# Designing a minibinder for an SseB N-terminal domain protein

The target is an SseB protein N-terminal domain-containing protein from Eubacteriales.

Target sequence: MDMDSNVELYKKKFNEARQENGDWQDAYINLMTSVYDVDVLFFALSRDDFNPETKMSEPLVSTKDFDGTPALYVFTDVNLASGWMSHYGHVTEDKKYGLIGAVHKEDHGFLSIFQIAHLMGVKVIMLDEGGSYVGISIKSFLTANDLDSGKIHIQISNEEAQRLRENNEQPEVQFPKIPVIPLTRD

Starting binder: MVRFDIRPNPDPKDGKLVAVYYTFDGERIIQPVPSLKDALKYVGEIIKLIPLDEEDPSAIAVLITIEN

Backbone model:
Amino acid sequence: MDMDSNVELYKKKFNEARQENGDWQDAYINLMTSVYDVDVLFFALSRDDFNPETKMSEPLVSTKDFDGTPALYVFTDVNLASGWMSHYGHVTEDKKYGLIGAVHKEDHGFLSIFQIAHLMGVKVIMLDEGGSYVGISIKSFLTANDLDSGKIHIQISNEEAQRLRENNEQPEVQFPKIPVIPLTRD
Amino acid sequence: MVRFDIRPNPDPKDGKLVAVYYTFDGERIIQPVPSLKDALKYVGEIIKLIPLDEEDPSAIAVLITIEN
Repeated sequence: MDMDSNVELYKKKFNEARQENGDWQDAYINLMTSVYDVDVLFFALSRDDFNPETKMSEPLVSTKDFDGTPALYVFTDVNLASGWMSHYGHVTEDKKYGLIGAVHKEDHGFLSIFQIAHLMGVKVIMLDEGGSYVGISIKSFLTANDLDSGKIHIQISNEEAQRLRENNEQPEVQFPKIPVIPLTRD
Repeated sequence: MVRFDIRPNPDPKDGKLVAVYYTFDGERIIQPVPSLKDALKYVGEIIKLIPLDEEDPSAIAVLITIEN
């Protein structure tokens, strides 16, 4: 059987247990560890942080769906991510790129996205919006995967420090930059 | 290079939940602040005072370590 289907299995078990007031906690823990164990996750990316020269952006933090609660939008399937993107028109202003990005488990930034989001005040991971979705507490996700004790390091070069000084800015906890996808393939 | 450590304040008072630790002019400084956001803002103010090496622009001038 398809091993990547563990996310779908535990989404189903979790949602069914909740509907029946059943024993949902094991399914929730298994869902969270299964999500972290996939080879690749897809993130909705910020339109405002898109850099047209590098074709990169950052994970979107949205307050629209949870009464002002900051959330990440994460997908386990490229088709779900693409469908969401198309439905909401979540594309660059020139409409050449979809604001969806893949992050592979082997990528340096895979771990840090969730830790950084938590430090920025994100409370919820919205998994697979538009499909069989689940809202996951980001704190629970970090705990279930043993990610809640890490340190975050920010290194600032002389050049970047000079730029911050000149623009009257301060250091920020920043997401990794993630490539957007092209929409116009022939 | 100047190192900043941002940690939970071990003795929070007046809503100052976070503390910034660093050394400036040989003196160890601990600055309580309300939040991580305020800590980074404070570090930004101290950066204005740090001598920078324009002849080595890629060298690291500041290291910030944040603990949960």

All structures and binding changes here are computed predictions, not measurements.

## Mutant 1

If built, would the binder mutant R3N/L40Q/L63S beat the starting design?

Result: Most likely, yes, and it becomes the incumbent, the best design so far. On strand 1, Asn3 hydrogen-bonds to target His153 and Gln155, where arginine had no steady partner. On helix 1, Gln40 turns leucine's glancing contact into packing and a hydrogen bond to the target's Val173 backbone. On strand 4, Ser63 gains a backbone bond with target Gln155. The pose also shifts, so no swap earns sole credit.

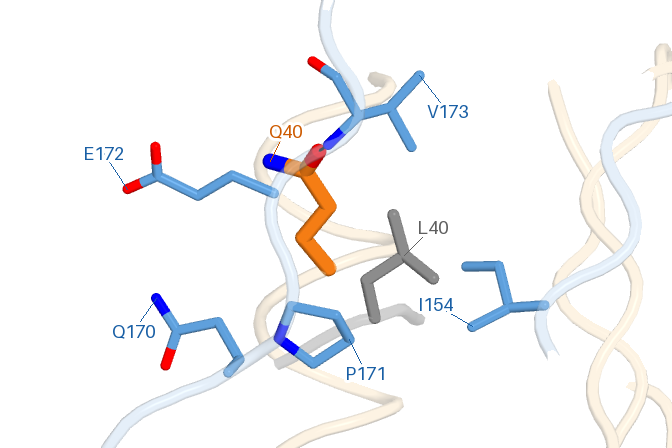
L40Q near target Glu172 and Val173, with the old side chain gray, the new one orange and target residues blue. Only one of the repeated predictions is pictured each time, with dashes for its possible hydrogen bonds; the text goes by what most predictions agree on, which may be fewer bonds.

## Mutant 2

Which is predicted to bind more strongly, A61E/S63D/T65G or the incumbent?

Result: The incumbent appears stronger. All three positions keep their backbone bonds, but loop residue 61 stops packing against target Glu160. Glu61 may be repelled by that acid, while Gly65 may loosen strand 4.

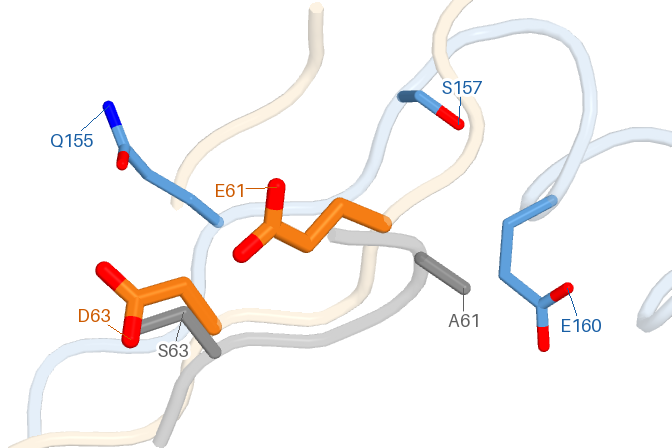
A61E and S63D with target Gln155, Ser157 and Glu160.

## Mutant 3

What does I6N/D56E/I66E do to predicted affinity?

Result: It lowers predicted affinity sharply, leaving no reliable pose. In the incumbent, Ile6 on strand 1 packs against target Ile154, Ile66 on strand 4 against Ser112, Gln115, Ile116 and Ile152, and loop Asp56 against Ser157 and Asn158. Polar replacements for the isoleucines probably suit these largely greasy surfaces poorly.

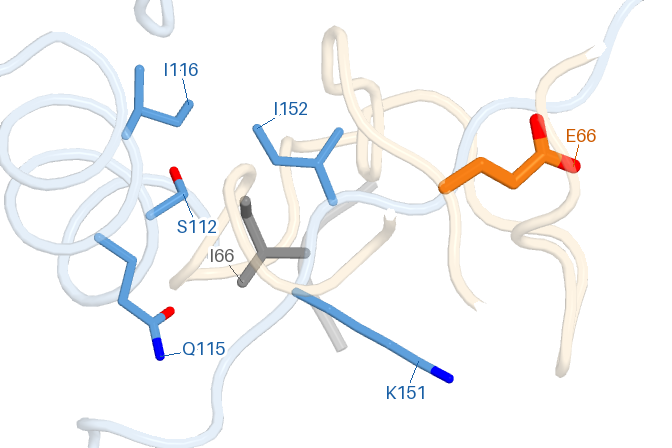
I66E overlaid on the incumbent's pose, near target Gln115, Ile116 and Ile152.

## Mutant 4

Would D5I/I60L/S63Y outperform the incumbent?

Result: Probably not; it falls far short, and its placement is uncertain. Isoleucine cannot reproduce the salt bridge to target Lys151 or the hydrogen bond to His153 made by Asp5 on strand 1. Tyr63 also adds bulk along the paired strands, while loop position 60 had little contact to lose.

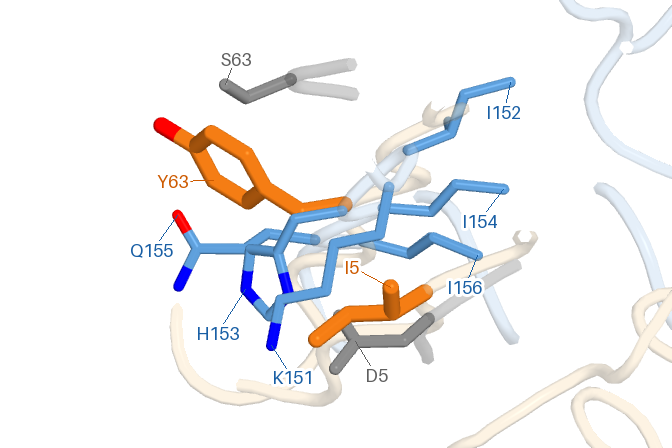
S63Y and D5I overlaid on the incumbent's pose, beside target Lys151 through Ile156.

## Mutant 5

How does D5N/Q40L/A61S rank against the incumbent?

Result: The incumbent is predicted to bind more strongly. Neutral Asn5 holds no steady contact, and Leu40 packs but cannot hydrogen-bond to target Val173. Ser61 gains bonds to target Ile156 and Asn158 in a shifted pose, apparently too little compensation.

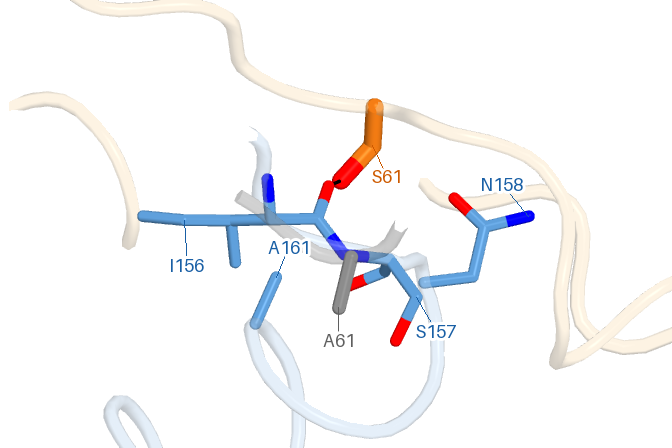
A61S near target Ile156 and Asn158, with the old binder overlaid on the new pose.

## Mutant 6

How does R7M/I60T/A61L change computed affinity?

Result: Predicted affinity drops steeply, with no convincing complex. In the incumbent, Arg7 on strand 1 rests against target Lys151, Ile60 grazes Ser157, and Ala61 bonds to the Ser157 backbone. Leucine may crowd that junction, though the cause is unresolved.

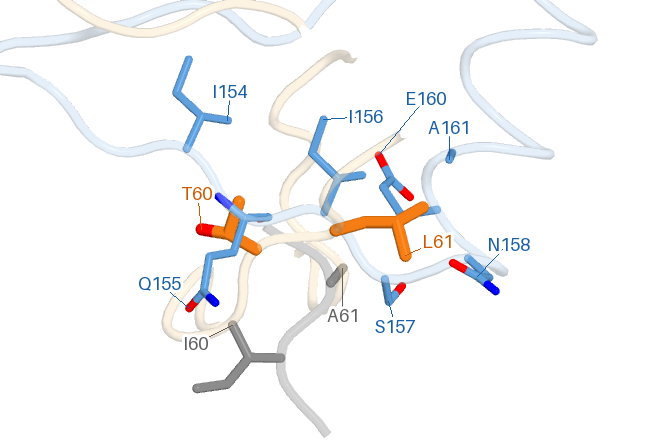
A61L and I60T overlaid on the incumbent's pose, near target Ser157 and Glu160.

## Mutant 7

If made, would D5Y/L52Y/E67Q beat the incumbent?

Result: Probably not; it does far worse and finds no dependable pose. The swaps remove both acids beside target Lys151: Asp5 and, on strand 4, Glu67. Tyrosine may also fit badly where loop Leu52 packs against target Ala161, Gln162 and Arg165.

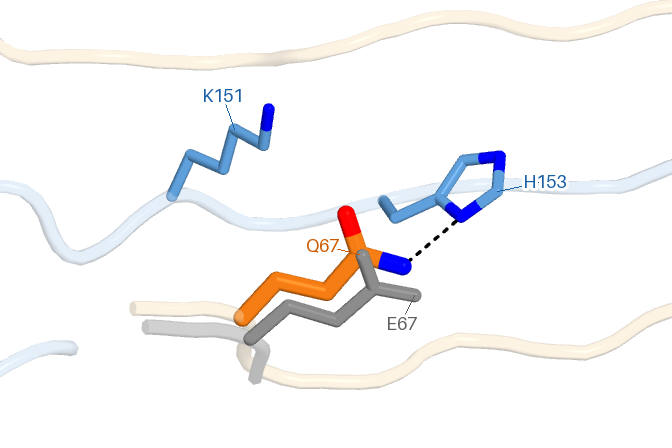
E67Q beside target Lys151 and His153.

## Mutant 8

Which is expected to be the stronger binder, V2I/I60D/V62I or the incumbent?

Result: The mutant appears stronger and becomes the incumbent. Ile2 on strand 1 keeps its backbone bond to target Ile156, and Asp60 still only grazes Ser157. On strand 4, Ile62 trades valine's contact with target Glu160 for Ile156 and Pro171, which binder Ile47 now also reaches. This fuller hydrophobic cluster plausibly explains the gain.

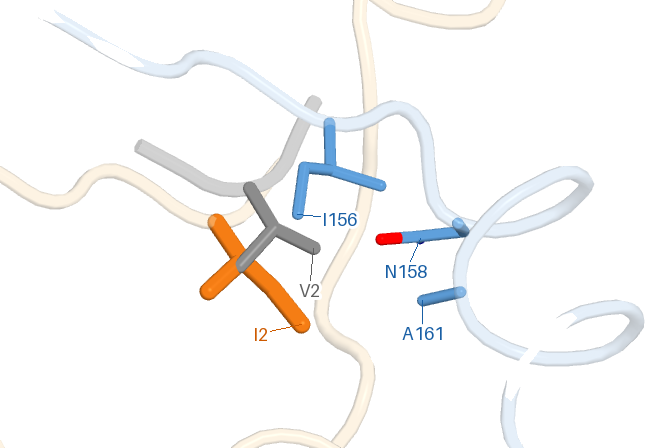
V2I near target Ile156, Asn158 and Ala161.

## Mutant 9

What happens to modelled affinity with I2A/F4H/D5E?

Result: It is predicted to fall heavily, and no pose is trustworthy. All three swaps lie on strand 1. Ala2 favors strands less than isoleucine, His4 is more polar than the phenylalanine covering target Ile156, and Glu5 keeps its charge but may overreach Lys151 and His153.

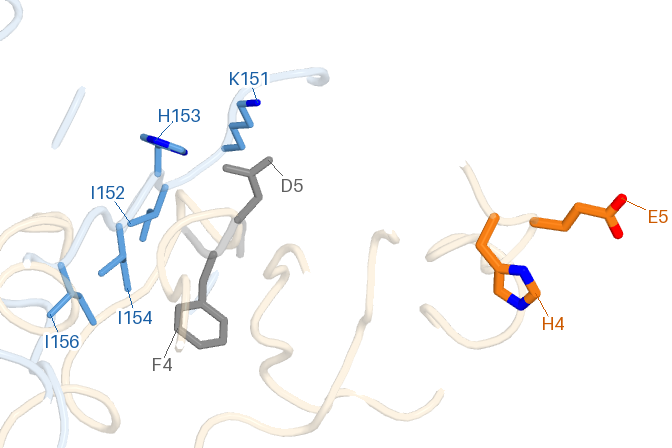
F4H and D5E overlaid on the incumbent's pose, near target Lys151, His153 and Ile156.

## Mutant 10

Would N3R/Q40L/S63L improve on the incumbent?

Result: Probably not; it falls short. Restoring the starting residues removes the hydrogen bonds from position 3 to target His153 and Gln155, from 40 to Val173, and from 63 to Gln155. The pose shifts too. This supports the polar trio as a set.

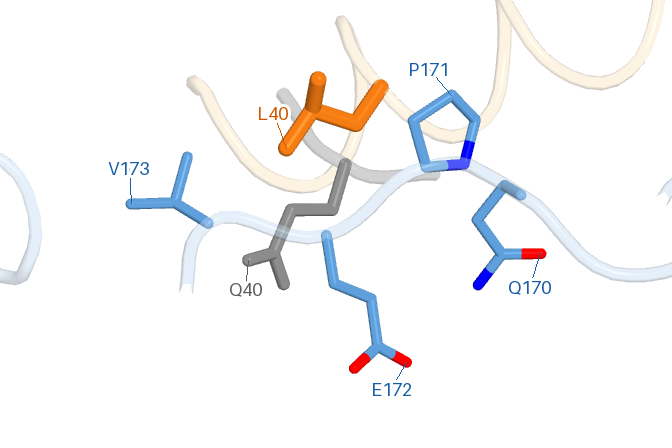
Q40L beside target Pro171, Glu172 and Val173.

## Mutant 11

Where does P8F/G44L/E67S rank relative to the incumbent?

Result: The incumbent is predicted to be far stronger, and the mutant cannot be placed reliably. Gly44 on helix 1 skims target Glu169 through Pro171, so leucine may not fit. Ser67 cannot keep glutamate's salt bridge to target Lys151, and Phe8 replaces a compact strand 1 proline resting on Leu119.

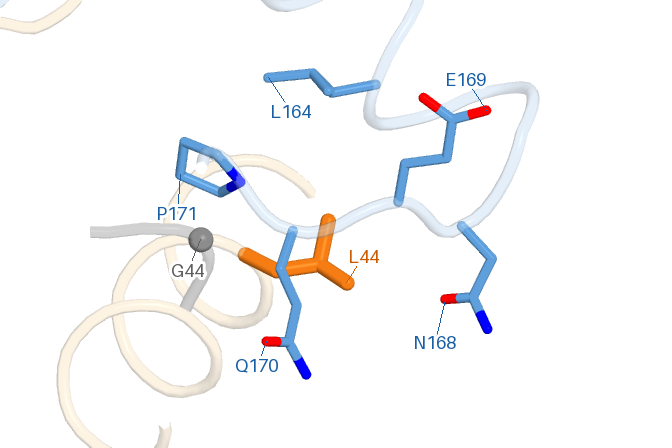
G44L facing target Glu169, Gln170 and Pro171.

## Mutant 12

What is the expected effect of I2L/P8T/V43W on affinity?

Result: A large predicted loss, with no settled pose. Val43 on helix 1 packs against target Pro171, where tryptophan may be too bulky. The other swaps alter strand 1 where it bonds to target Ile156 and touches Leu119, so they may contribute.

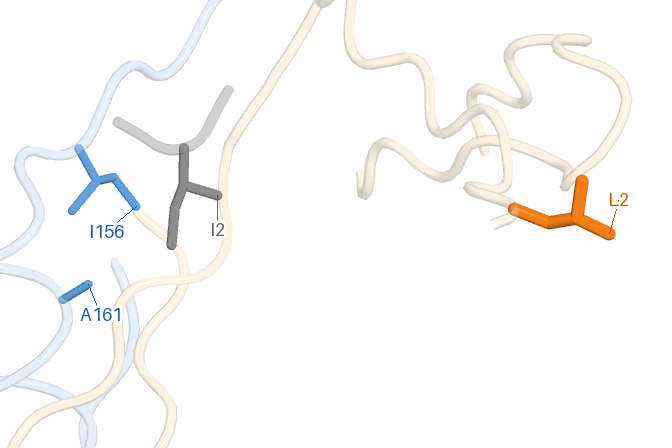
I2L overlaid on the incumbent's pose, near target Ile156 and Ala161.

## Mutant 13

If built, would L36V/K41R/I50V overtake the incumbent?

Result: Probably not; it trails by a wide margin. Leu36 on helix 1 packs against target Leu119, Met120 and Val173, whereas valine only brushes Leu119 in a shifted pose. Arg41 still grazes target Gln170 and Val50 keeps its backbone bond to Arg165, making position 36 the leading suspect.

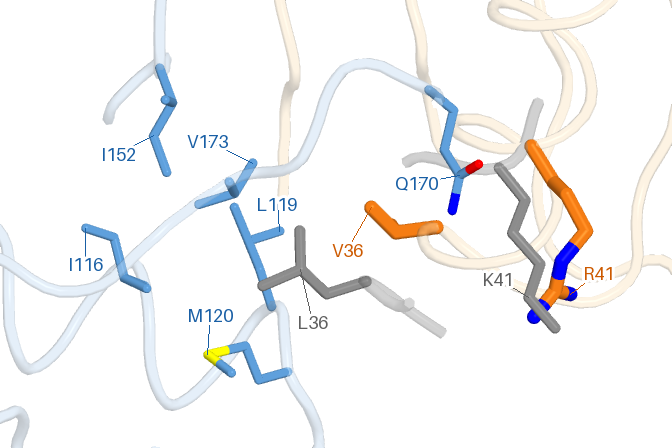
L36V and K41R with target Leu119, Met120, Gln170 and Val173.

## Mutant 14

Which is expected to bind more tightly, L36M/I66V/N68Y or the incumbent?

Result: The incumbent, by prediction. Terminal Tyr68 keeps asparagine's bond to target Gln115 and adds broad packing. However, the pose shifts, Met36 loses leucine's hydrophobic contacts, and Val66 leaves the site around target Ile116 for Leu119. Those losses seem to outweigh the added surface.

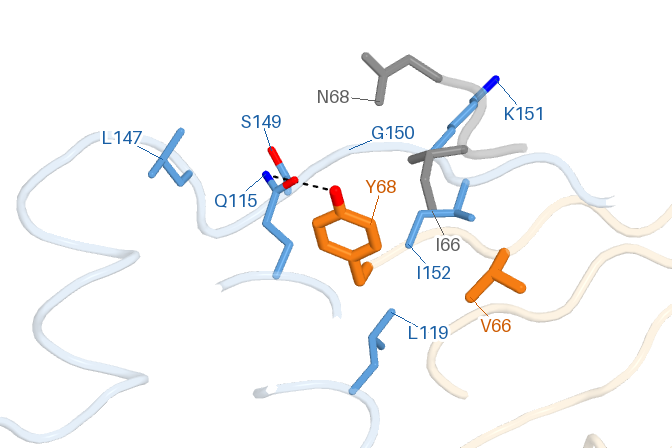
N68Y and I66V near target Gln115, Leu119 and Ile152, with the old binder overlaid on the new pose.

## Mutant 15

What does F4M/D60N/I64V do to computed binding strength?

Result: It greatly weakens predicted binding, leaving the pose undetermined. In the incumbent, Phe4 covers target Ile156 and Ile64 on strand 4 packs against Ile154, while Asp60 has little contact. Flexible methionine and shorter valine may underfill this hydrophobic seam.

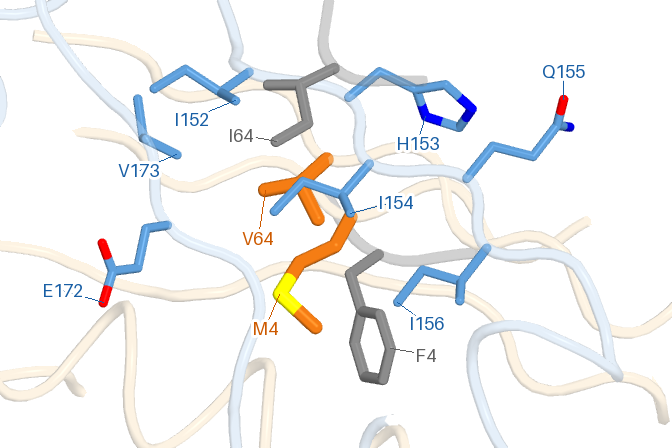
I64V and F4M overlaid on the incumbent's pose, near target Ile154 and Ile156.

## Mutant 16

Would D5L/P8Y/D53E be predicted to bind better than the incumbent?

Result: Probably not; it lands far behind. Tyr8 still packs against target Leu119, and loop Glu53 keeps the backbone bond to Asn158. The pose shifts and Leu5 loses both Lys151 and His153 on the target, again suggesting that aspartate matters here.

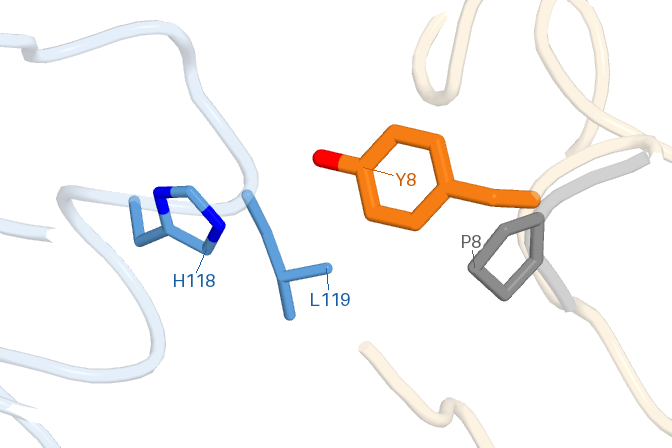
P8Y near target His118 and Leu119, with the old binder overlaid on the new pose.

## Mutant 17

How does M1E/I47L/T65Y compare with the incumbent?

Result: The mutant is predicted to be stronger and takes over. Terminal Glu1 trades methionine's wider contacts for a hydrogen bond and packing with target Gln155. On helix 1, Leu47 exchanges target Pro171 for Leu164 while keeping Ile156 and Ala161. Tyr65 adds packing against target His153 to its backbone bond. Together these apparently outweigh the loss of Glu67's salt bridge.

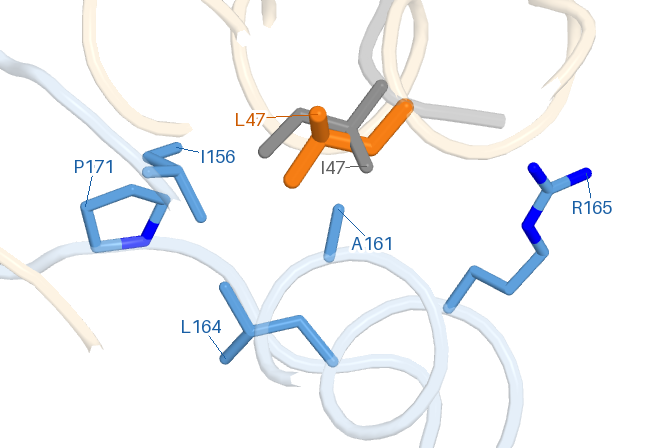
I47L among target Ile156, Ala161, Leu164 and Pro171.

## What the predictions favor

The best design combines mutants 1, 8 and 17 and is predicted to bind far better than the start.

Final binder: EINFDIRPNPDPKDGKLVAVYYTFDGERIIQPVPSLKDAQKYVGEILKLIPLDEEDPSADAISIYIEN

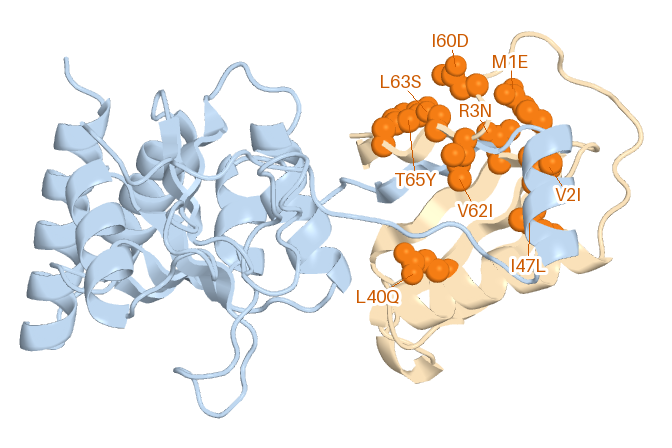
The final complex, with the target pale blue, the binder pale orange and changed side chains as orange spheres.

The predictions favor a binder whose strands 1 and 4 both make backbone bonds along target Lys151 through Ile156. Its polar contacts come from Asp5 at target Lys151, Asn3 at His153 and Gln155, Glu1 at Gln155, and Gln40 at the Val173 backbone, with a small serine at 63.

Hydrophobic side chains supply the packing. Phe4, Leu47, Ile62 and Ile64 cover target Ile154 and Ile156, Leu36 meets Met120 and Val173, Ile66 sits by Ile116 and Ile152, and Tyr65 rests on His153.

The predictions disfavor replacing Asp5, even with glutamate, changing Leu36, making 4, 6 or 66 polar, and adding bulk at 43, 44, 61 or 63. Because the swaps always come in groups, each of these preferences remains an inference.